# Mutating a minibinder against hydrogenase 2 maturation protease

Target, hydrogenase 2 maturation protease from Eubacteriales (possibly one domain of it): MEKVTVLGIGNLLLKDDGIGIHVIDHLKELEYDSNYNVELIDGGTCILDLLDVFMQNERIIVLDSIKGGHEPGTIYKLTPEELGTYIKSTTSLHDVQVLDILRDAKYLGFDPEVVIIGIEPEEITFDLELSPMIKGTIPKIIDVINEELNIEIA

Starting minibinder, 68 residues: QRFRPIRDGLYLLRLPPVPADELDPEQVERRLEAEADDRDAVVVEVQQARVELGGRPFYDISFIARRR

In silico complex, binder last:
């Protein structure tokens, strides 16, 4: 199995905006970093501090909240190019920052393979807990991650 | 606390690290709004990272404010 880095980004203080980090916590509880050739990173909100992640790894899955205009709980799977086209029709500060850091890494000679798995939020407010709807999507998000990792889990 | 300019009309304020078991999101929100109001500013972004200090988890919280 090729090494894959799973990077969760978002804001744990802002309810569903923390979904990417909550999924990292679930994957750690499931011992993905012990059972598979996978690195799990809690990236937080400071995207500029993550340049080394994009320079040091060849394959990266980014987990984030994406306001794409669809129903809450919608799961997006996007390349950086698709995300770039998508952002022009929506507003997402996290995704702009991801694209900026990928451009910076490429300028420095690094071009990792990146897939963005995004989740449409239901509610963004000061709260540490996911909404029940978004919390309920976590198993499906993990199924999408398993497909990207080529993992067949019962 | 450090309130410093980052560019025209934008300021960064860092809070002291907060132990994860003592964090109250609503109290954080009220504190950020009060500190911005005291400086005649409005909060435009809240940033966070989880950190460990001496093996204990903390939230490292900061915010970006724009002066009115």
């Amino acid at each position: 199995m090729e090494k894959v880095t799973v990077l969760g980004i978002g804001n744990l203080l802002l309810k569903d905006d923390g979904i990417g980090i909550h999924v990292i916590d679930h994957l750690k509880e499931l011992e993905y970093d012990s059972n598979y050739n996978v690195e799990l990173i809690d990236g937080g909100t400071c995207i500029l501090d993550l340049l080394d992640v994009f320079m040091q790894n060849e394959r990266i899955i980014v987990l984030d909240s994406i306001k794409g205009g669809h129903e809450p709980g919608t799961i997006y799977k996007l390349t950086p190019e698709e995300l770039g086209t998508y952002i022009k029709s929506t507003t997402s500060l996290h995704d702009v920052q991801v694209l900026d850091i990928l451009r910076d890494a490429k300028y420095l000679g690094f071009d990792p393979e990146v897939v963005i798995i995004g989740i449409e939020p239901e509610e963004i407010t000061f709260d540490l807990e996911l909404s029940p709807m978004i919390k309920g999507t976590i198993p499906k998000i993990i199924d999408v991650i398993n497909e990207e990792l080529n993992i067949e889990i019962a | 606390q450090r309130f410093r300019p980052i560019r025209d009309g934008l300021y960064l304020l860092r809070l002291p690290p907060v132990p994860a078991d003592e964090l109250d999101p609503e109290q954080v929100e009220r504190r950020l709004e009060a500190e911005a109001d005291d400086r005649d500013a409005v909060v435009v972004e809240v940033q966070q990272a989880r950190v460990e200090l001496g093996g204990r988890p903390f939230y490292d919280i900061s915010f970006i404010a724009r002066r009115r």

The target site comprised loop residues G10 to L13, G44 to C46 and F126 to L128, helical I21, D25 and L93, and strand residue D42. All structures and binding effects here were model predictions, not experimental findings.

Each design added mutations to the template, meaning the best binder so far. The first template was the starting minibinder, which could not be placed reliably on the target.

## 1. Positions 29 and 58

What E to L at position 29 and F to M at position 58 did to predicted binding was weaken it. Helix 1 lost a charge, and strand 4 traded an aromatic ring for a flexible chain. Neither binder had a dependable pose, so contacts offered no explanation.

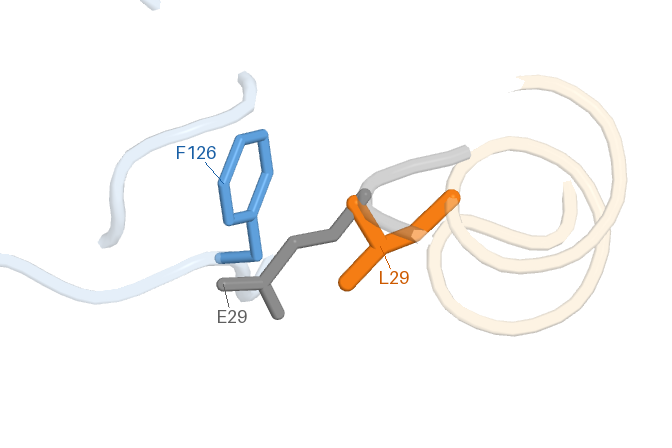
E to L at binder position 29 with target F126; close-ups show old side chains in gray, new ones in orange and target residues in blue. Dashes in these pictures mark polar contacts in a single prediction; the discussion ignores those that don't recur across predictions.

## 2. Positions 48 and 50

Computed for Q to S at position 48 and R to F at position 50: weaker binding. On strand 3, serine shortened a polar side chain and phenylalanine replaced a positive charge. Placement remained uncertain, and the template stood.

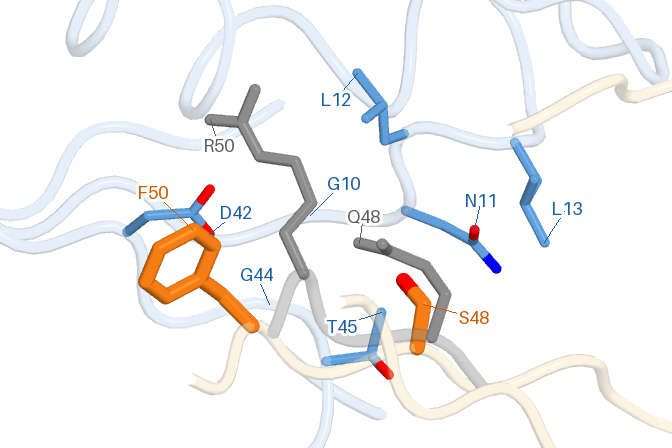
Q to S at position 48 and R to F at position 50, with target G10 to L13, D42, G44 and T45.

## 3. Positions 52 and 61

Basically, E to V at position 52 and I to P at position 61 pushed predicted binding downward. Valine generally suits strands, whereas proline lacks the backbone NH used in strand pairing. Strand 4 may therefore have suffered, but there were no trustworthy contacts to consult.

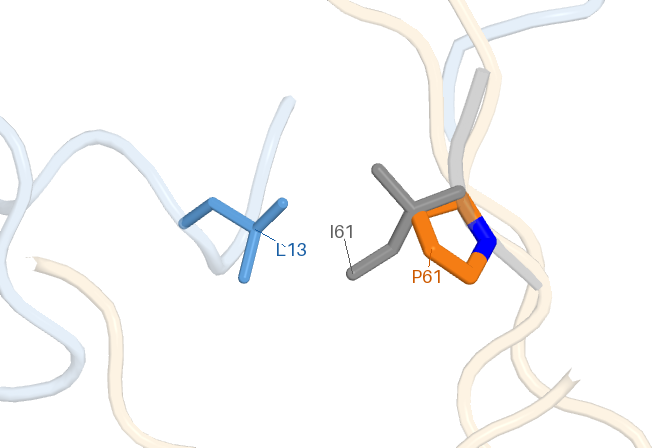
I to P at position 61, with target L13.

## 4. Positions 29 and 61

Next to the template, the variant with E to K at position 29 and I to L at position 61 was predicted to bind worse. One mutation reversed a charge on helix 1, and the other shifted a side-chain branch on strand 4. With no settled pose, the cause stayed unknown.

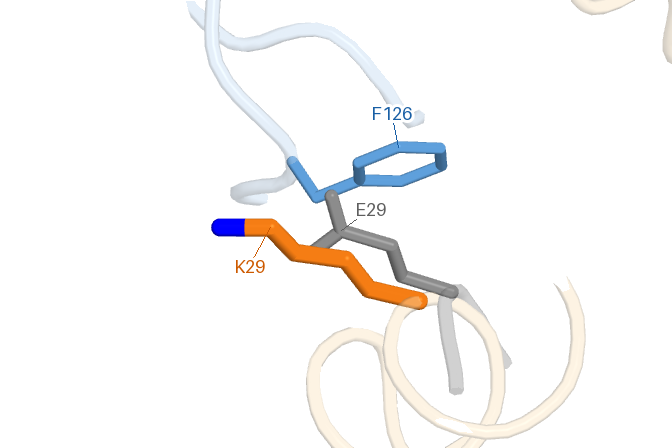
E to K at position 29, with target F126.

## 5. Positions 50 and 59

The predicted affinity with R to W at position 50 and Y to F at position 59, set against the template, came out behind. Strand 3 exchanged a charge for a large ring, and strand 4 lost a hydroxyl. The added hydrophobicity brought no convincing binding arrangement.

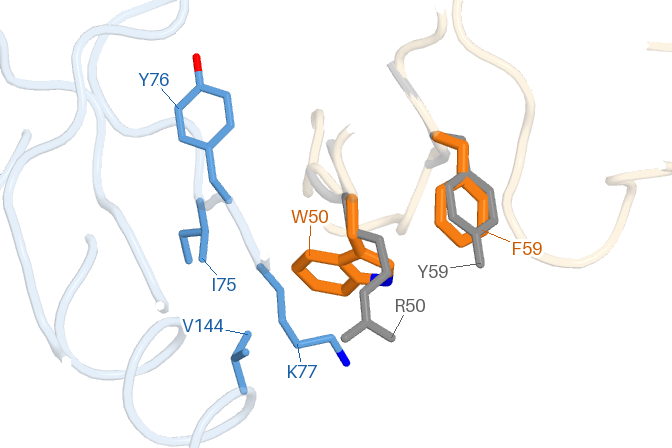
R to W at position 50 and Y to F at position 59, with the old binder laid onto the new pose and target I75, Y76, K77 and V144 drawn.

## 6. Positions 50 and 59

What R to Y at position 50 and Y to W at position 59 did to modelled binding was reduce it. This second aromatic pair also left the pose unresolved. The starting minibinder remained the template.

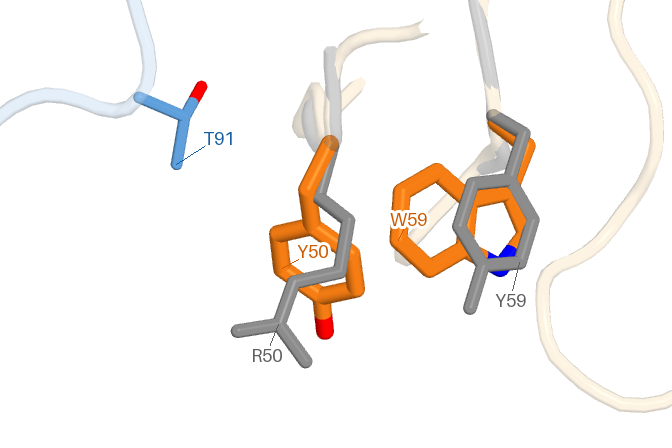
R to Y at position 50 and Y to W at position 59, with the old binder laid onto the new pose and target T91 drawn.

## 7. Positions 25 and 31

Computed for P to A at position 25 and R to E at position 31: tighter binding. A credible pose emerged, with binder A25 resting against target D127 and L128, while binder E31, also on helix 1, had no lasting contact. Alanine offers a small packing surface and restores a backbone NH, which may have helped, although the charge reversal could also have contributed. Both mutations entered the template.

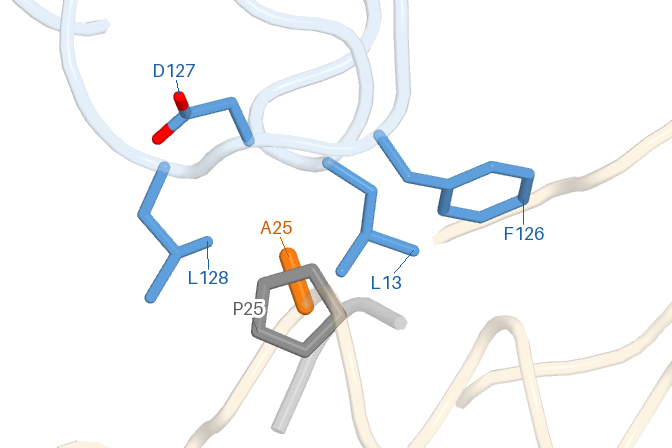
P to A at position 25, with target L13, F126, D127 and L128.

## 8. Positions 45 and 47

Basically, E to M at position 45 and Q to L at position 47 lowered predicted binding. On the template's strand 3, E45 had grazed target L93, and Q47 had brushed target N11, T45 and C46. The variant lost its defined pose, perhaps because this partly polar patch suited polar side chains.

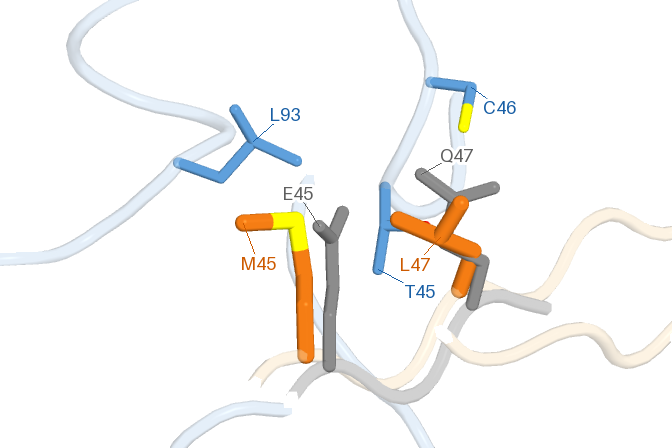
E to M at position 45 and Q to L at position 47, with target T45, C46 and L93.

## 9. Positions 23 and 25

Next to the template, the variant with L to F at position 23 and A to P at position 25 was predicted to bind far worse. Binder loop residue L23 had leaned on target L13 and L128, and binder A25 on target D127 and L128. No reliable pose survived. The restored proline was a plausible cause, but so was crowding by phenylalanine.

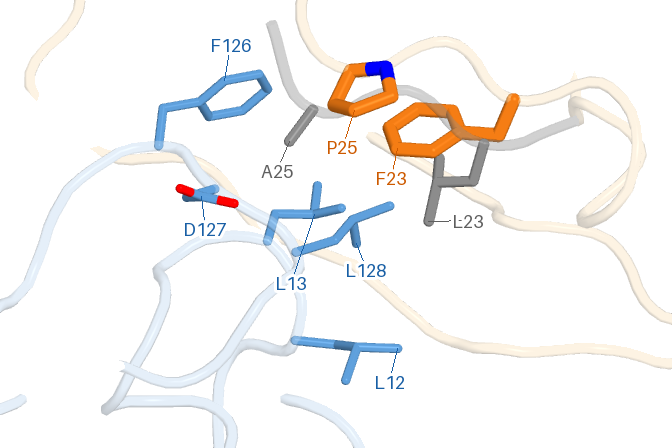
L to F at position 23 and A to P at position 25, with target L12, L13 and F126 to L128.

## 10. Positions 23 and 28

The predicted affinity with L to W at position 23 and V to W at position 28 came out far behind the template's. Binder L23 and helix 1 residue V28 had both packed against target L13, and the variant could no longer be placed with confidence. The tryptophans may have overfilled space suited to smaller aliphatic groups.

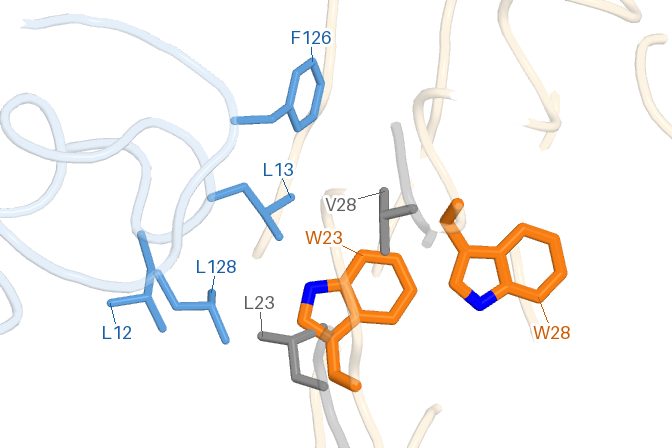
L to W at position 23 and V to W at position 28, with the variant laid onto the earlier pose and target L12, L13, F126 and L128 drawn.

## 11. Positions 26 and 43

What E to H at position 26 and V to I at position 43 did to predicted binding was strengthen it. On helix 1, E26 had made no persistent contact, whereas H26 lightly touched target F126 and D127. Removing a negative charge near that aspartate may have helped. Position 43, on strand 3, stayed off the interface, though an indirect contribution was possible. Both mutations were kept.

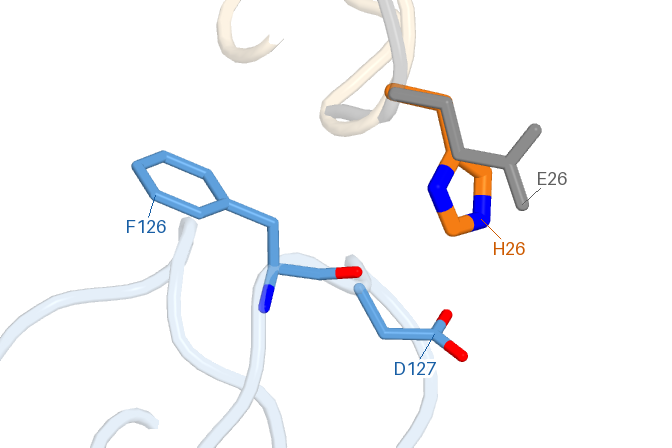
E to H at position 26, with target F126 and D127.

## 12. Positions 23 and 39

Computed for L to V at position 23 and R to F at position 39: stronger binding. The shorter V23 retained target L128 but gave up L13, while position 39, on helix 1, engaged the target in neither form.

Contacts also shifted elsewhere. Binder Q48 exchanged a hydrogen bond to the backbone of target G10 for one to that of L12. Binder R50 gained packing against target L12 and a salt bridge to target D25, and binder L32 left target F126. The smaller valine may have let the binder settle differently, but it was never tested alone. This design became the template.

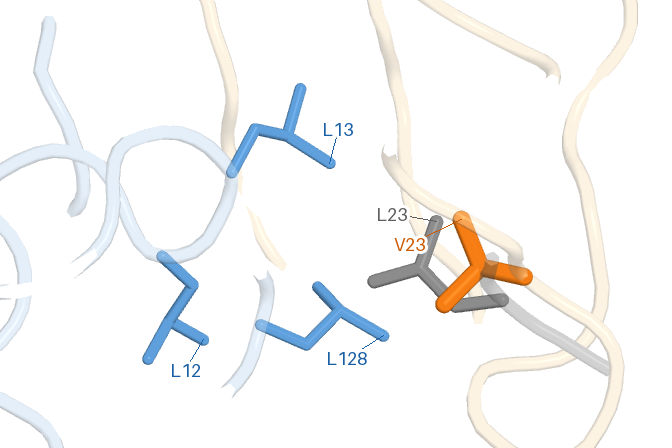
L to V at position 23, with target L12, L13 and L128.

## 13. Positions 28 and 61

Basically, V to W at position 28 and I to M at position 61 pushed predicted binding sharply downward. Binder V28 had skimmed target L13 and F126, and binder I61 had packed against L13. The pose became uncertain. Tryptophan at 28 had now accompanied this result in two designs, suggesting limited room, although methionine could have shared the blame.

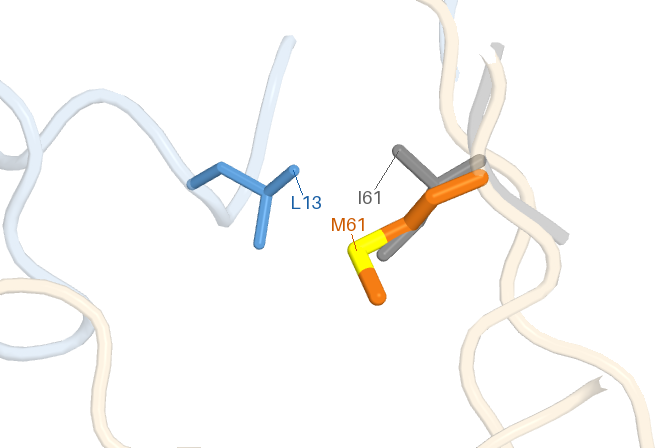
I to M at position 61, with target L13.

## 14. Positions 59 and 61

Next to the template, the variant with Y to F at position 59 and I to P at position 61 was predicted to bind much worse. Binder Y59 had covered target L12 and L13, with binder I61 also against L13. No dependable pose remained. Proline could have distorted strand 4, though the missing hydroxyl could not be ruled out.

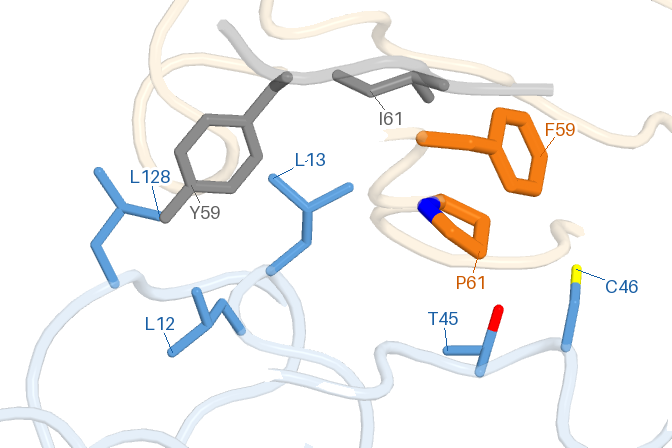
Y to F at position 59 and I to P at position 61, with the variant laid onto the earlier pose and target L12, L13, T45, C46 and L128 drawn.

## 15. Positions 27 and 61

The predicted affinity with Q to R at position 27 and I to V at position 61 came out about even with the template's. Position 27, on helix 1, lacked stable contacts either way, and binder V61 met target L13 as isoleucine had. Both side chains are beta-branched, unlike the leucine, methionine and proline tried there, which may explain the tolerance. The template was unchanged.

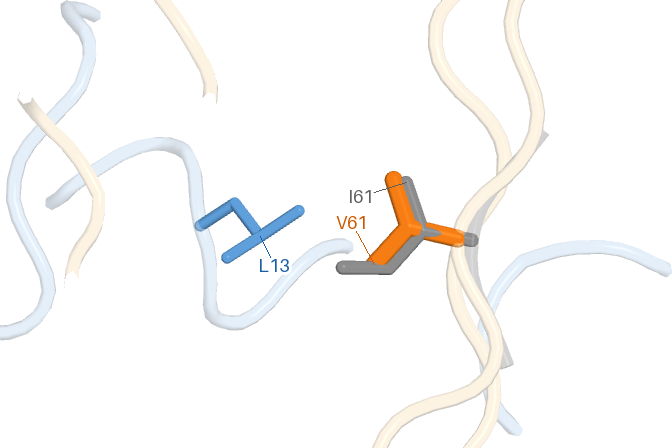
I to V at position 61, with target L13.

## 16. Positions 25 and 48

What A to M at position 25 and Q to N at position 48 did to predicted binding was weaken it greatly. Binder Q48 had packed against target N11, L12 and L13 and formed hydrogen bonds with the L12 backbone and with T45. The variant had no clear placement. Asparagine keeps the amide but may have lacked the reach, while methionine may have crowded target D127 and L128, where alanine had fitted.

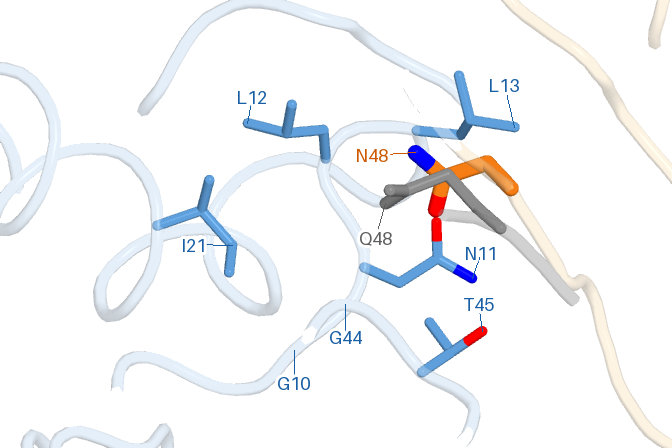
Q to N at position 48, with target G10 to L13, I21, G44 and T45.

## 17. Positions 18 and 33

Computed for V to I at position 18 and E to D at position 33: tighter binding. Neither the loop position 18 nor the helix 1 position 33 held a steady target contact before or after, so contacts did not explain the gain. Both conservative mutations were carried forward.

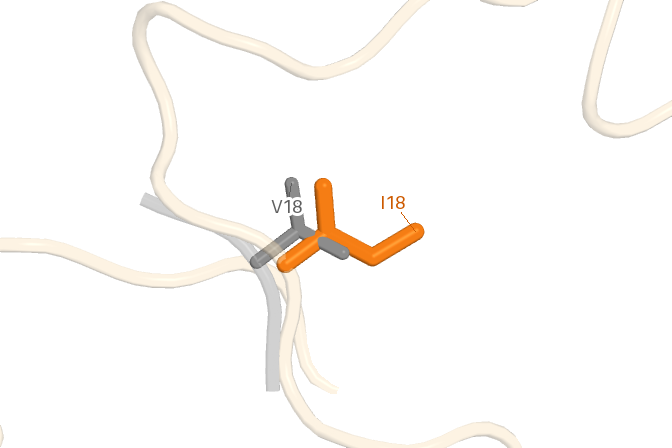
V to I at position 18, with no target residue close enough to be drawn.

## 18. Positions 45 and 50

Basically, E to K at position 45 and R to I at position 50 drove predicted binding steeply downward. Binder E45 had packed against target L93, while binder R50 had lain against target L12 and formed salt bridges with target D25 and D42. The modelled pose was no longer credible. Isoleucine cannot pair with those acids, a likely cost, although the charge reversal at 45 may also have mattered.

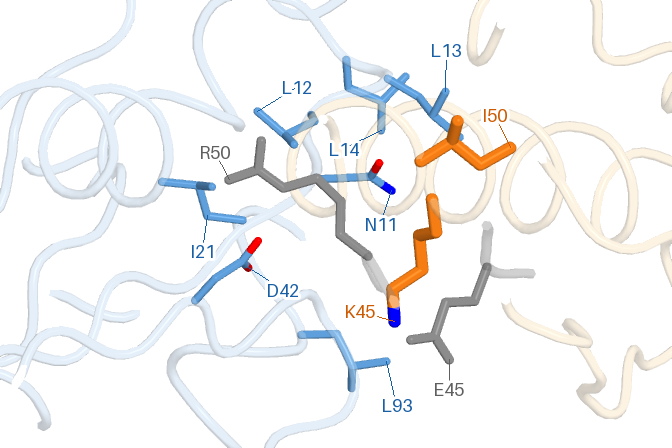
E to K at position 45 and R to I at position 50, with the variant laid onto the earlier pose and target N11 to L14, I21, D42 and L93 drawn.

## The resulting binder

The best overall was design 17: QRFRPIRDGLYLLRLPPIPADEVDAHQVERELDAEADDFDAVIVEVQQARVELGGRPFYDISFIARRR

It combined the mutations of designs 7, 11, 12 and 17, had a confidently modelled interface, and was predicted to bind far better than the start.

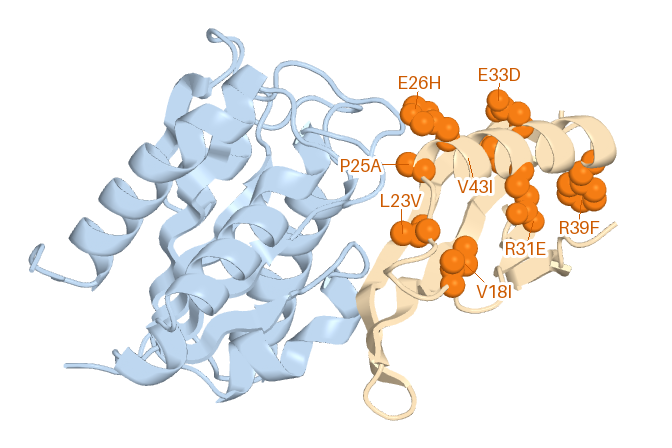
The final complex, with the target in pale blue, the binder in pale orange and side chains that differ from the start as orange spheres.

## What the predictions favored

Binder strands 3 and 4 carried much of the interface. The predictions favored glutamine at 48, hydrogen-bonded to target L12 and T45, and arginine at 50, bridging to target D25 and D42. Binder V46 added a backbone hydrogen bond to target N11, while binder E45 and Q47 packed against target L93 and C46, respectively. Target L12 and L13 were covered by binder Y59, with a beta-branched isoleucine or valine at 61 also meeting L13.

At the target's F126 to L128 loop, the predictions favored compact side chains, valine at binder position 23 and alanine at 25, with binder E29 against F126.

Since mutations came in pairs, these preferences remained inferences. The predictions argued against aromatic bulk at binder positions 23 and 28, proline at 25 or 61, methionine at 25, shortening Q48, and replacing the charge of R50 with an uncharged side chain.